# Changing a minibinder against the GuaA glutamine amidotransferase domain

The starting design is a 76-residue minibinder that rests its fourth helix and an acidic C-terminal tail against the glutamine amidotransferase domain of GMP synthase (GuaA) from Nitrososphaerota. All structures and binding outcomes here are computed, not measured.

Target sequence: MLLLVDNGSVFTKDIANTLSESDVIFEKRSFDEINPDEISNFDSYILSGRRHNDSKMNAKNSKIVLHAVSEKKKLLGICYGAEILALALGGTIRKSSTIRGEQEITSNENSLCIGKDIVFESHSYEISKLGNSLNCIAESGNCKNEIIKHKELSIYGTQFHPEMTKDGQVMIKKFAKL

Starting design: GKVDFDEVTDSESFRELLKENYKEILANLEEYLKKFIKKFGFFDLDELKKNIEELDEEEFIDQFSFLYGQPDDEEQ

Backbone model:
């Protein structure tokens, strides 16, 4: 069972619609509806973006990341979710220029994509330094760490919102079928 | 500590308060982290302390603003 963690993004519906189009069985829950003891009931996780900051949200998403790593479960962090993934695994975040709109990214061959894709950006913070367990596997002219991946596990983070473009939606579908 | 973040209403003011008090926060790091964890619900005091000791001032301000700053009302 895949858990879609709703962190209050205006785009969470588009994640859910993409999963439904692929006949993926999932539950969508707000971060504050997830009891800590329920996290282990799921086999995989998608962490949505955010619209508002909430420290309880940050703590919950960090626990889900650490659980997925510890139990070797697949996880996809989207924008805010990727930033929490990076922080939880020893990376850093920096404040950047606000970026909003479509952007071309270039990626190394990986399970989600290869080459050039059009994605949607909406962020004013970005992943900067990575901890030892994560690699950068995609970049753009505006952002160094467009996709991060755990060296050993099926754990990914995207600085962009894949749910908002055709190419990005393919990445979500491929992640869900890993 | 001596610095009170409860009266801050926006993310830029939060960042300015961090900048103005960076040395005080570092000198009393454990006290301020306990206040942030208690107020905002973060549980990993030892992990935060370790990560902060490796950050420069700009990185510190960005991390704390991302985690504890006021809502930006912008999609991230």
């Amino acid at each position: 069972m895949l858990l879609l963690v709703d962190n209050g993004s205006v785009f969470t519906k588009d994640i859910a619609n993409t999963l439904s189009e692929s006949d993926v069985i999932f539950e969508k829950r707000s971060f504050d509806e997830i009891n800590p003891d329920e996290i282990s009931n799921f086999d995989s996780y998608i962490l949505s973006g955010r619209r508002h900051n909430d420290s309880k949200m940050n703590a919950k998403n960090s626990k889900i990341v650490l659980h997925a790593v510890s139990e070797k479960k697949k996880l996809l962090g989207i924008c805010y979710g990727a930033e929490i993934l990076a922080l939880a695994l020893g990376g850093t975040i920096r404040k950047s220029s606000t970026i909003r709109g479509e952007q071309e990214i270039t990626s190394n061959e990986n399970s989600l994509c290869i080459g050039k894709d059009i994605v949607f950006e909406s962020h004013s913070y970005e992943i900067s330094k990575l901890g030892n367990s994560l690699n950068c596997i995609a970049e753009s002219g505006n952002c160094k760490n467009e996709i991060i991946k755990h060296k050993e596990l099926s754990i990914y983070g995207t600085q962009f919102h894949p749910e908002m473009t055709k190419d990005g939606q393919v990445m979500i579908k491929k992640f869900a079928k890993l | 500590g001596k610095v009170d973040f409860d009266e801050v209403t926006d993310s830029e003011s939060f960042r300015e308060l961090l900048k103005e008090n960076y040395k005080e926060i570092l000198a009393n790091l454990e006290e301020y982290l306990k206040k942030f964890i208690k107020k905002f619900g973060f549980f990993d005091l030892d992990e935060l302390k370790k990560n902060i000791e490796e950050l420069d001032e700009e990185e510190f301000i960005d991390q704390f603003s991302f985690l504890y700053g006021q809502p930006d009302d912008e999609e991230q």

Target residues are labelled as such; all others belong to the binder. On helix 4, F66 sits among target R50, Y80, E83, L87, I93 and Y125, while D62 and Q63 hydrogen bond to the backbone of a target strand. In the tail, E74 forms a salt bridge with target R100, E75 lies against target V10 and F11, and Q76 hydrogen bonds to the backbone of target S124 and Y125. On a separate loop, F40 rests on target S55. This design is the first running best.

## Trial 1: F42L + P71D

F42L + P71D is predicted to be neutral, and the starting design stays. Both loop positions lie at the fringe of the interface. Leucine grazes target S62, as phenylalanine does, and also target L66. Aspartate gives up proline's faint contact with target H52 and N53, so there seems little to lose.

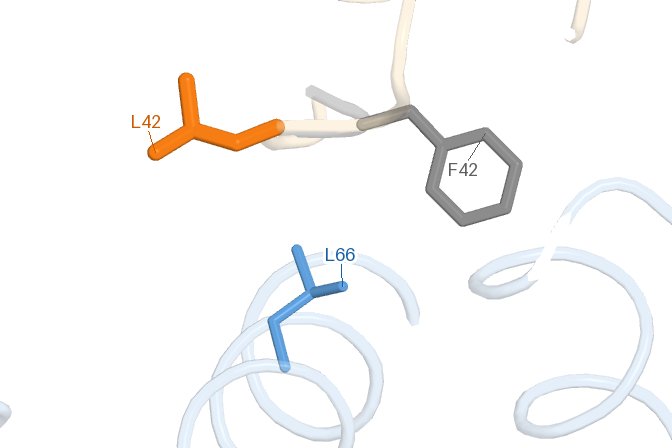
F42L beside target L66, with the old binder laid onto the new pose, the old side chain gray, the new one orange and the target blue. Dashes in these pictures mark polar contacts in a single prediction; the text goes by what most predictions agree on, which may be fewer bonds.

## Trial 2: D62R + Y68V

With D62R + Y68V, predicted binding is far weaker. In the running best, these helix 4 positions differ: D62 lies against target R94 and K95, whereas Y68 only brushes target N53. The variant cannot be placed reliably. Repulsion between arginine and the basic strand is plausible, though the valine may contribute.

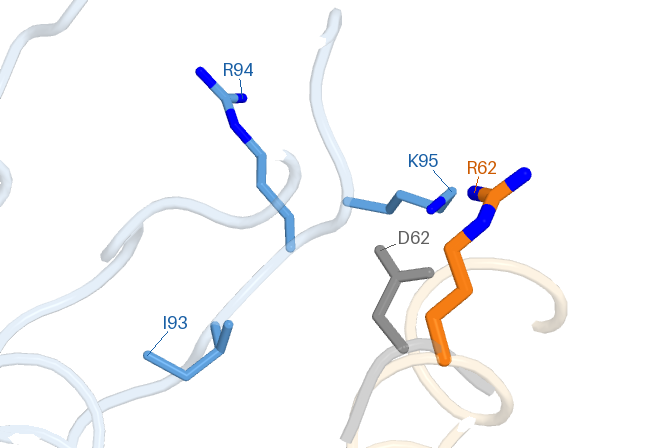
D62R with target I93, R94 and K95.

## Trial 3: F40Q + Q76V

F40Q + Q76V leaves predicted affinity about unchanged and is not kept. Q40 only skims the target helix around S55. V76 retains the backbone hydrogen bond with target R50 but loses glutamine's bonds to target E83, S124 and Y125. That polar network appears dispensable here, unless the two changes offset each other.

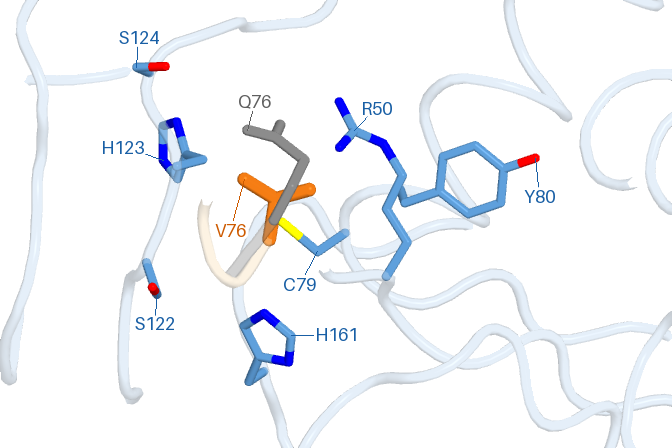
Q76V among target R50, C79, Y80, H123 and S124.

## Trial 4: R15E + D62Y

R15E + D62Y is predicted to be neutral, so the running best stands. Position 15, on helix 1, has no lasting target contact with either charge. Tyrosine loses aspartate's hold on target R94 and K95 at no apparent net cost. This suggests that losing D62 does not by itself explain trial 2.

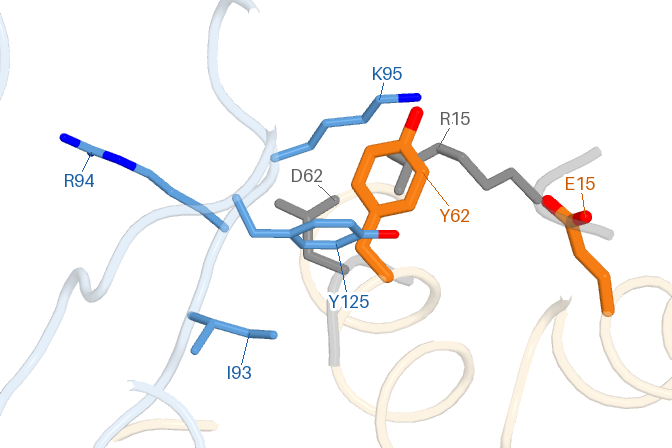
D62Y and R15E, with target I93, R94, K95 and Y125.

## Trial 5: F42L + E74D

Predicted affinity is higher with F42L + E74D, which becomes the running best. L42 remains peripheral, while the shorter acid at 74 trades the salt bridge with target R100 for a hydrogen bond to target H52.

The tail also rearranges. E75 takes over the bonds to the backbone of target S124 and Y125, and D73 reaches target K95 and Y125. Since F42L was part of a neutral pair earlier, the tail is the likelier source of the gain, although neither change is tested alone.

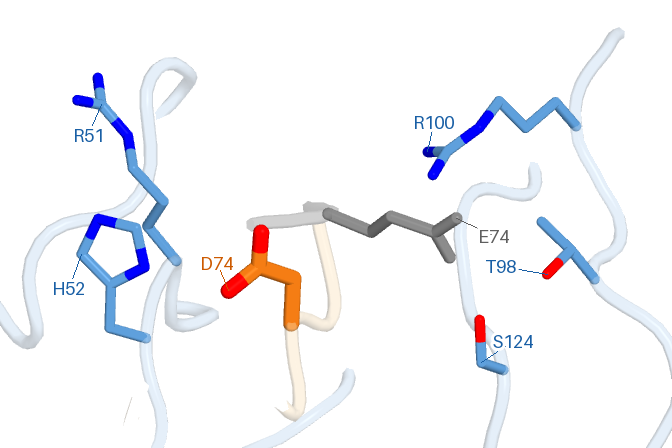
E74D with target R51, H52, R100 and S124.

## Trial 6: L42W + E75Q

L42W + E75Q is predicted to be deleterious. The large tryptophan makes only glancing contact with target K63 and L66. Q75 loses glutamate's bonds to the backbone of target S124 and Y125, and Q76 partly fills in. Backbone NH groups suit a charged carboxylate, which may explain why an amide of similar size substitutes poorly.

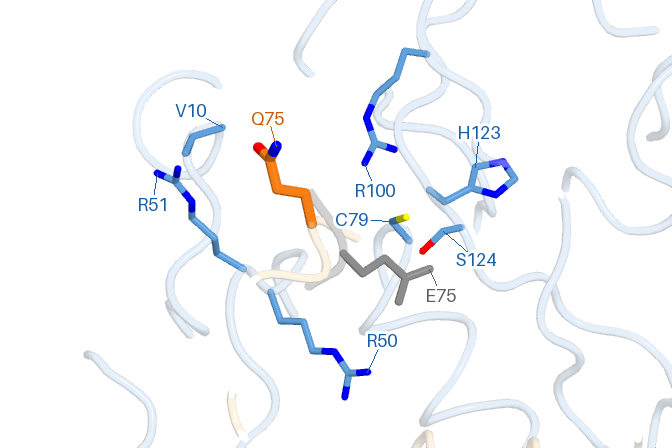
E75Q with target R50, R51, H123 and S124.

## Trial 7: F40M

F40M alone lowers predicted affinity. The flexible methionine keeps contact with target A59 but shifts from target S55 to N58. On helix 4, S65 and F66 lose backbone bonds to target N53, and F66 also to target N58, although other bonds form. The rigid ring may therefore help seat the binder beyond its own loop.

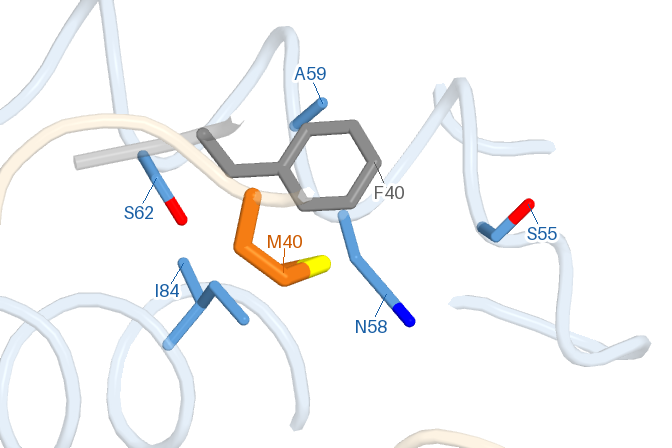
F40M near target S55, N58 and A59, with the old binder laid onto the new pose.

## Trial 8: L55Y + L67I

The L55Y + L67I variant is expected to be a weaker binder. In the loop before helix 4, tyrosine meets target T92 more fully than leucine does. I67 preserves the backbone bond to target N58 and the contact with target L87. S65 loses its bond to target N53, but the contacts give no clear explanation.

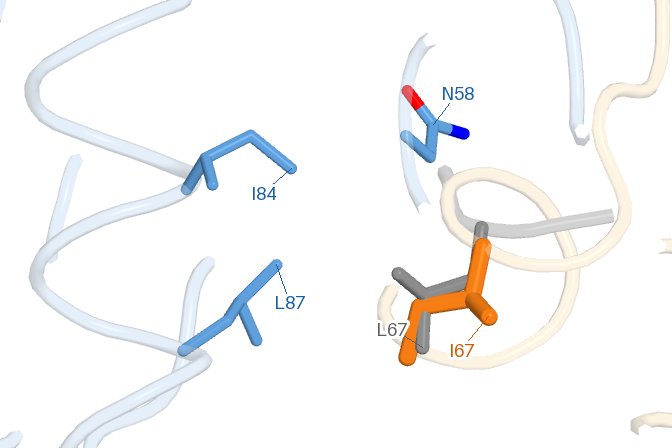
L67I with target N58, I84 and L87.

## Trial 9: P71T + D73P

Predicted binding is weaker after P71T + D73P. In the tail, T71 leans on target R51 and H52 in place of proline's backbone bond with target N53. P73 abandons aspartate's salt bridge with target K95 and its bonds to target R50 and Y125. Proline lacks charge and restricts the backbone, so it probably suits this polar site poorly.

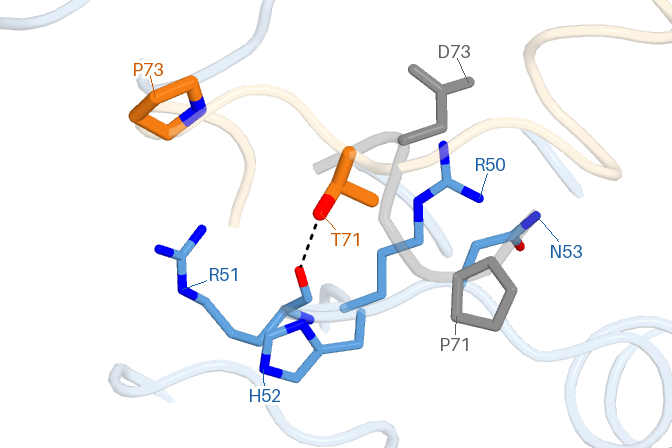
P71T and D73P beside target R50, R51, H52 and N53, with the old binder laid onto the new pose.

## Trial 10: Q70F + Q76R

Q70F + Q76R is predicted to be beneficial and joins F42L + E74D in the running best. Position 70 only brushes target N53 either way. R76 loses glutamine's backbone bond to target S122 and approaches the like charges of target R51 and R100, so local contacts do not explain the gain. It may be indirect, as E59 gains a salt bridge with target R94 and D73 a hydrogen bond to target N53.

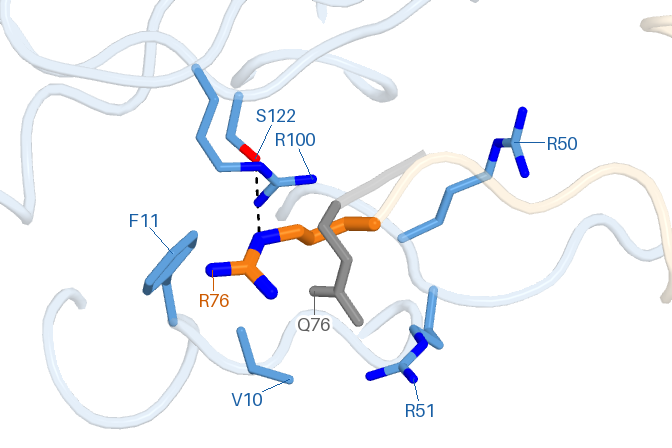
Q76R with target R50, R51, R100 and S122.

## Trial 11: E59W + D73V

E59W + D73V gives far lower predicted affinity. On helix 4, tryptophan still lies against target R94 but cannot form the salt bridge. V73 loses aspartate's bonds to target R50, N53 and Y125, and its neighbours D74 and E75 shed hydrogen bonds too. Both changes remove acids from a basic region, and either could be costly.

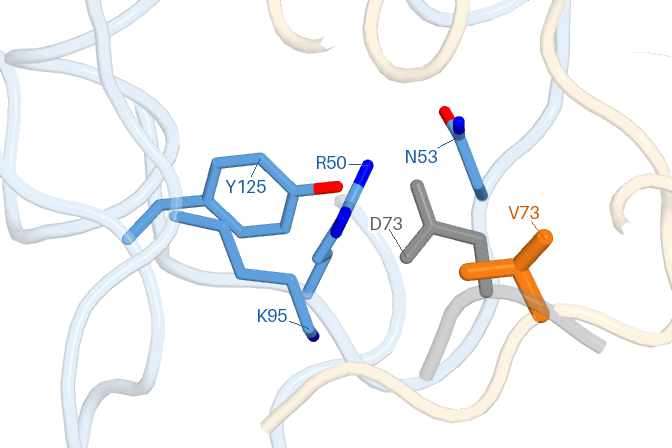
D73V with target R50, N53, K95 and Y125.

## Trial 12: L67V + E75V

L67V + E75V weakens predicted binding. The shorter V67 keeps its backbone bond to target N58 but no longer reaches target L87. V75 settles on target V10, giving up glutamate's salt bridge with target R50 and bonds to target R51 and S124. D73 and D74 also lose bonds, suggesting that the tail's acids position one another.

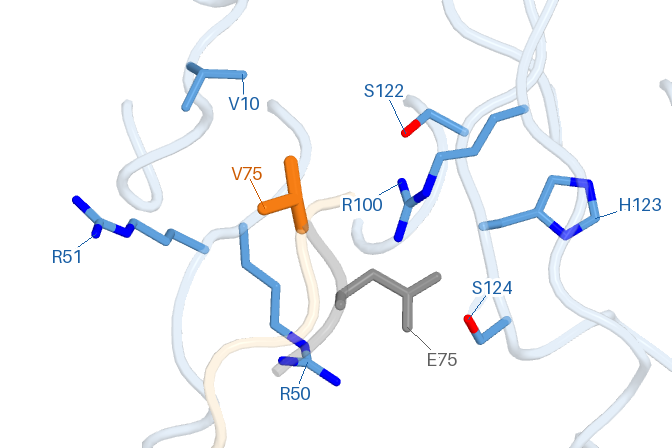
E75V with target V10, R50, R51 and S124.

## Trial 13: R15E + F66W

R15E + F66W is predicted to be strongly deleterious. Position 15 again stays off the interface. Tryptophan occupies phenylalanine's pocket, adding contact with target I84 and a hydrogen bond to target E83, but Q63, L67 and D73 lose interactions. The larger ring may gain its contacts by displacing the rest of the binder.

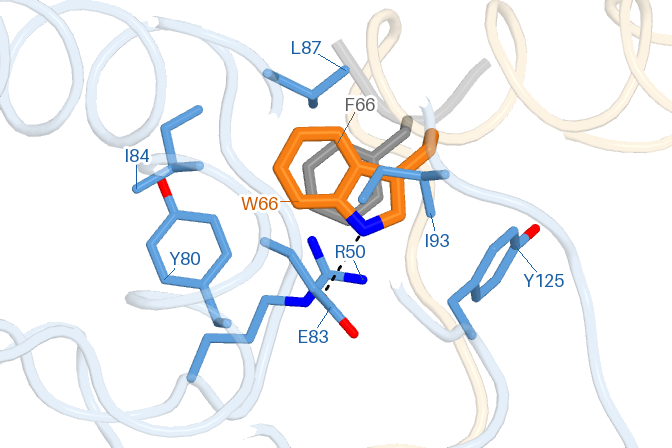
F66W among target Y80, E83, I84, L87, I93 and Y125.

## Trial 14: E47R + D73N

With E47R + D73N, the design is expected to be a much weaker binder. On helix 3, arginine keeps glutamate's contact with target G131 and N132 but loses the bond to the latter's backbone. N73 disengages despite matching aspartate in size, and the E59 salt bridge with target R94 disappears. Charge at 73 probably matters, though the reversal at 47 may share responsibility.

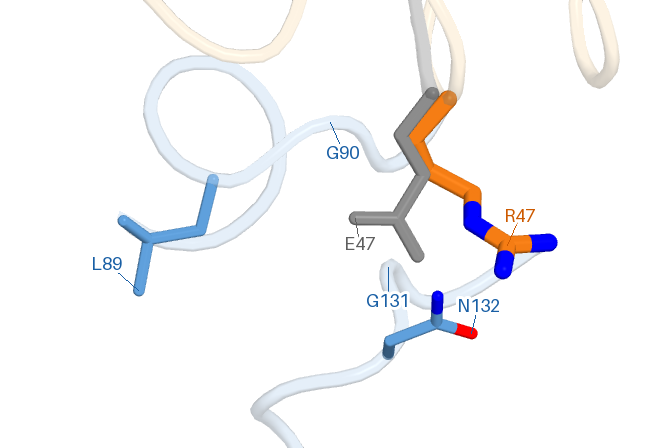
E47R with target L89, G90, G131 and N132.

## Trial 15: L48I + F66W

Predicted affinity is lower for L48I + F66W. Isoleucine, on helix 3, touches target G90 just as leucine does. W66 again bonds to target E83, and Q63 again loses contact with target I93. Two unfavorable pairs sharing F66W suggest that the pocket prefers the smaller phenyl ring.

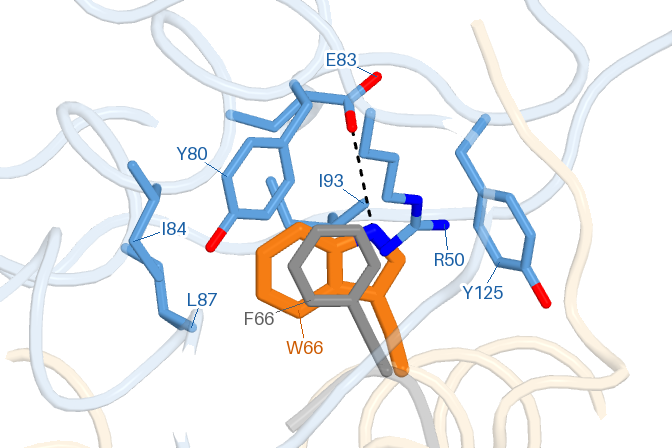
F66W with target R50, Y80, E83, L87, I93 and Y125.

## Trial 16: N51D + E75L

N51D + E75L makes predicted binding far weaker. On helix 3, N51 touches target K129 and bonds to the backbone of target G90; aspartate, lacking the amide donor, does neither. L75 still touches target R50 and R51 but loses glutamate's salt bridge and hydrogen bonds. The whole pose shifts, perhaps because separate polar anchors are removed together.

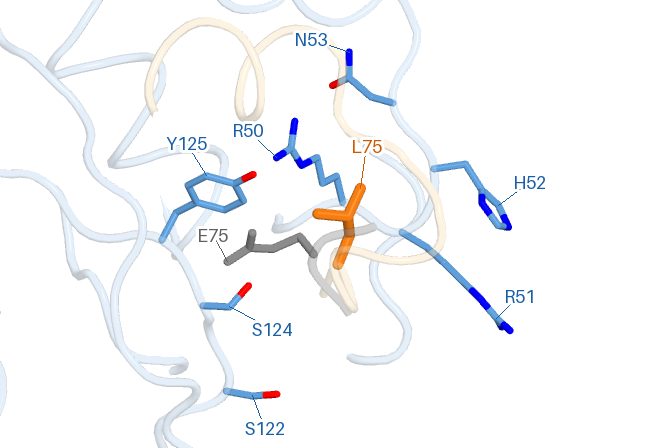
E75L with target R50, R51, S124 and Y125.

## Trial 17: F66E + E75P

For F66E + E75P, predicted affinity is much lower. E66 gains a salt bridge with target R50 but loses the ring's contacts with target Y80, E83 and L87. P75 merely rests on target R51, without glutamate's polar bonds. The new charge pair seems unable to compensate for an underfilled pocket and a loosened tail.

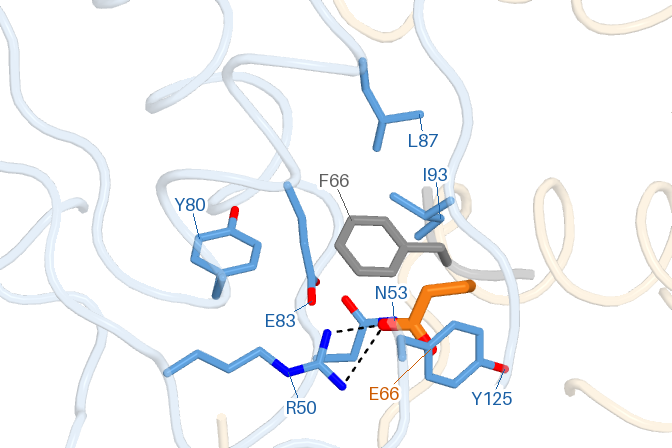
F66E with target R50, Y80, E83, L87, I93 and Y125.

## Trial 18: G41A

Predicted binding is stronger with G41A, and the change is kept. Glycine scarcely reaches target S62 and L66, whereas alanine sits against target S62, K63 and L66 and makes a backbone bond to target S62. Neighbouring F40 moves from target S55 onto the hydrophobic target I84 and L87, while L67 leaves target L87. The methyl group probably both adds packing and steadies the loop.

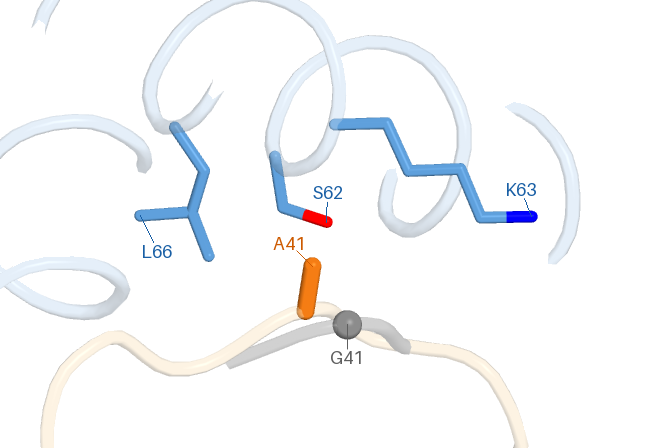
G41A with target S62, K63 and L66.

## The final design: G41A + F42L + Q70F + E74D + Q76R

The overall best carries the changes from trials 5, 10 and 18. Its predicted binding is far stronger than the starting design's, and its interface is modelled with confidence.

Final sequence: GKVDFDEVTDSESFRELLKENYKEILANLEEYLKKFIKKFALFDLDELKKNIEELDEEEFIDQFSFLYGFPDDDER

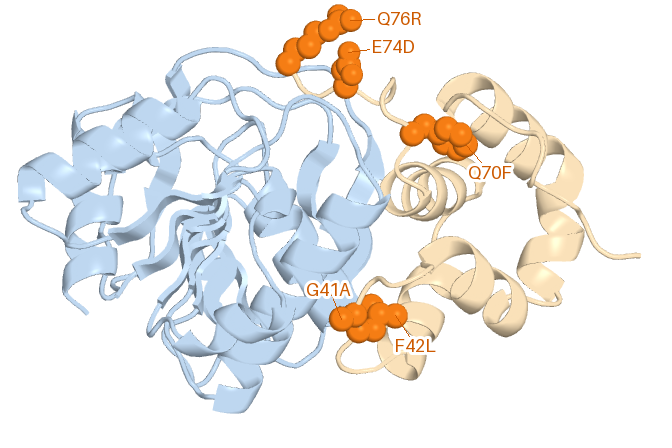
The final complex, with the target pale blue, the binder pale orange and side chains that differ from the start as orange spheres.

## What this target wants from a binder

The predictions favor phenylalanine at 66, in the pocket lined by target Y80, I84, L87, I93 and Y125, over tryptophan or glutamate. Against the nearby target helices they favor phenylalanine over methionine at 40 and alanine over glycine at 41. Only these last two preferences rest on single changes; the others are inferred from pairs.

Around this hydrophobic centre, the predictions favor acids facing the target's basic and polar groups: D73 toward target R50, K95 and Y125, the short D74 toward target H52, E75 toward target R50 and S124, and E59 toward target R94. On helix 3, E47 and N51 supply hydrogen bonds to the target backbone. F70 and R76 are favored together, for no clear structural reason.

The predictions argue against amides, hydrophobic residues or proline at 73 and 75, against β-branched residues at 67, and probably against positive charge at 62. Extra contacts at one position are a poor guide when the surrounding interface loses its own.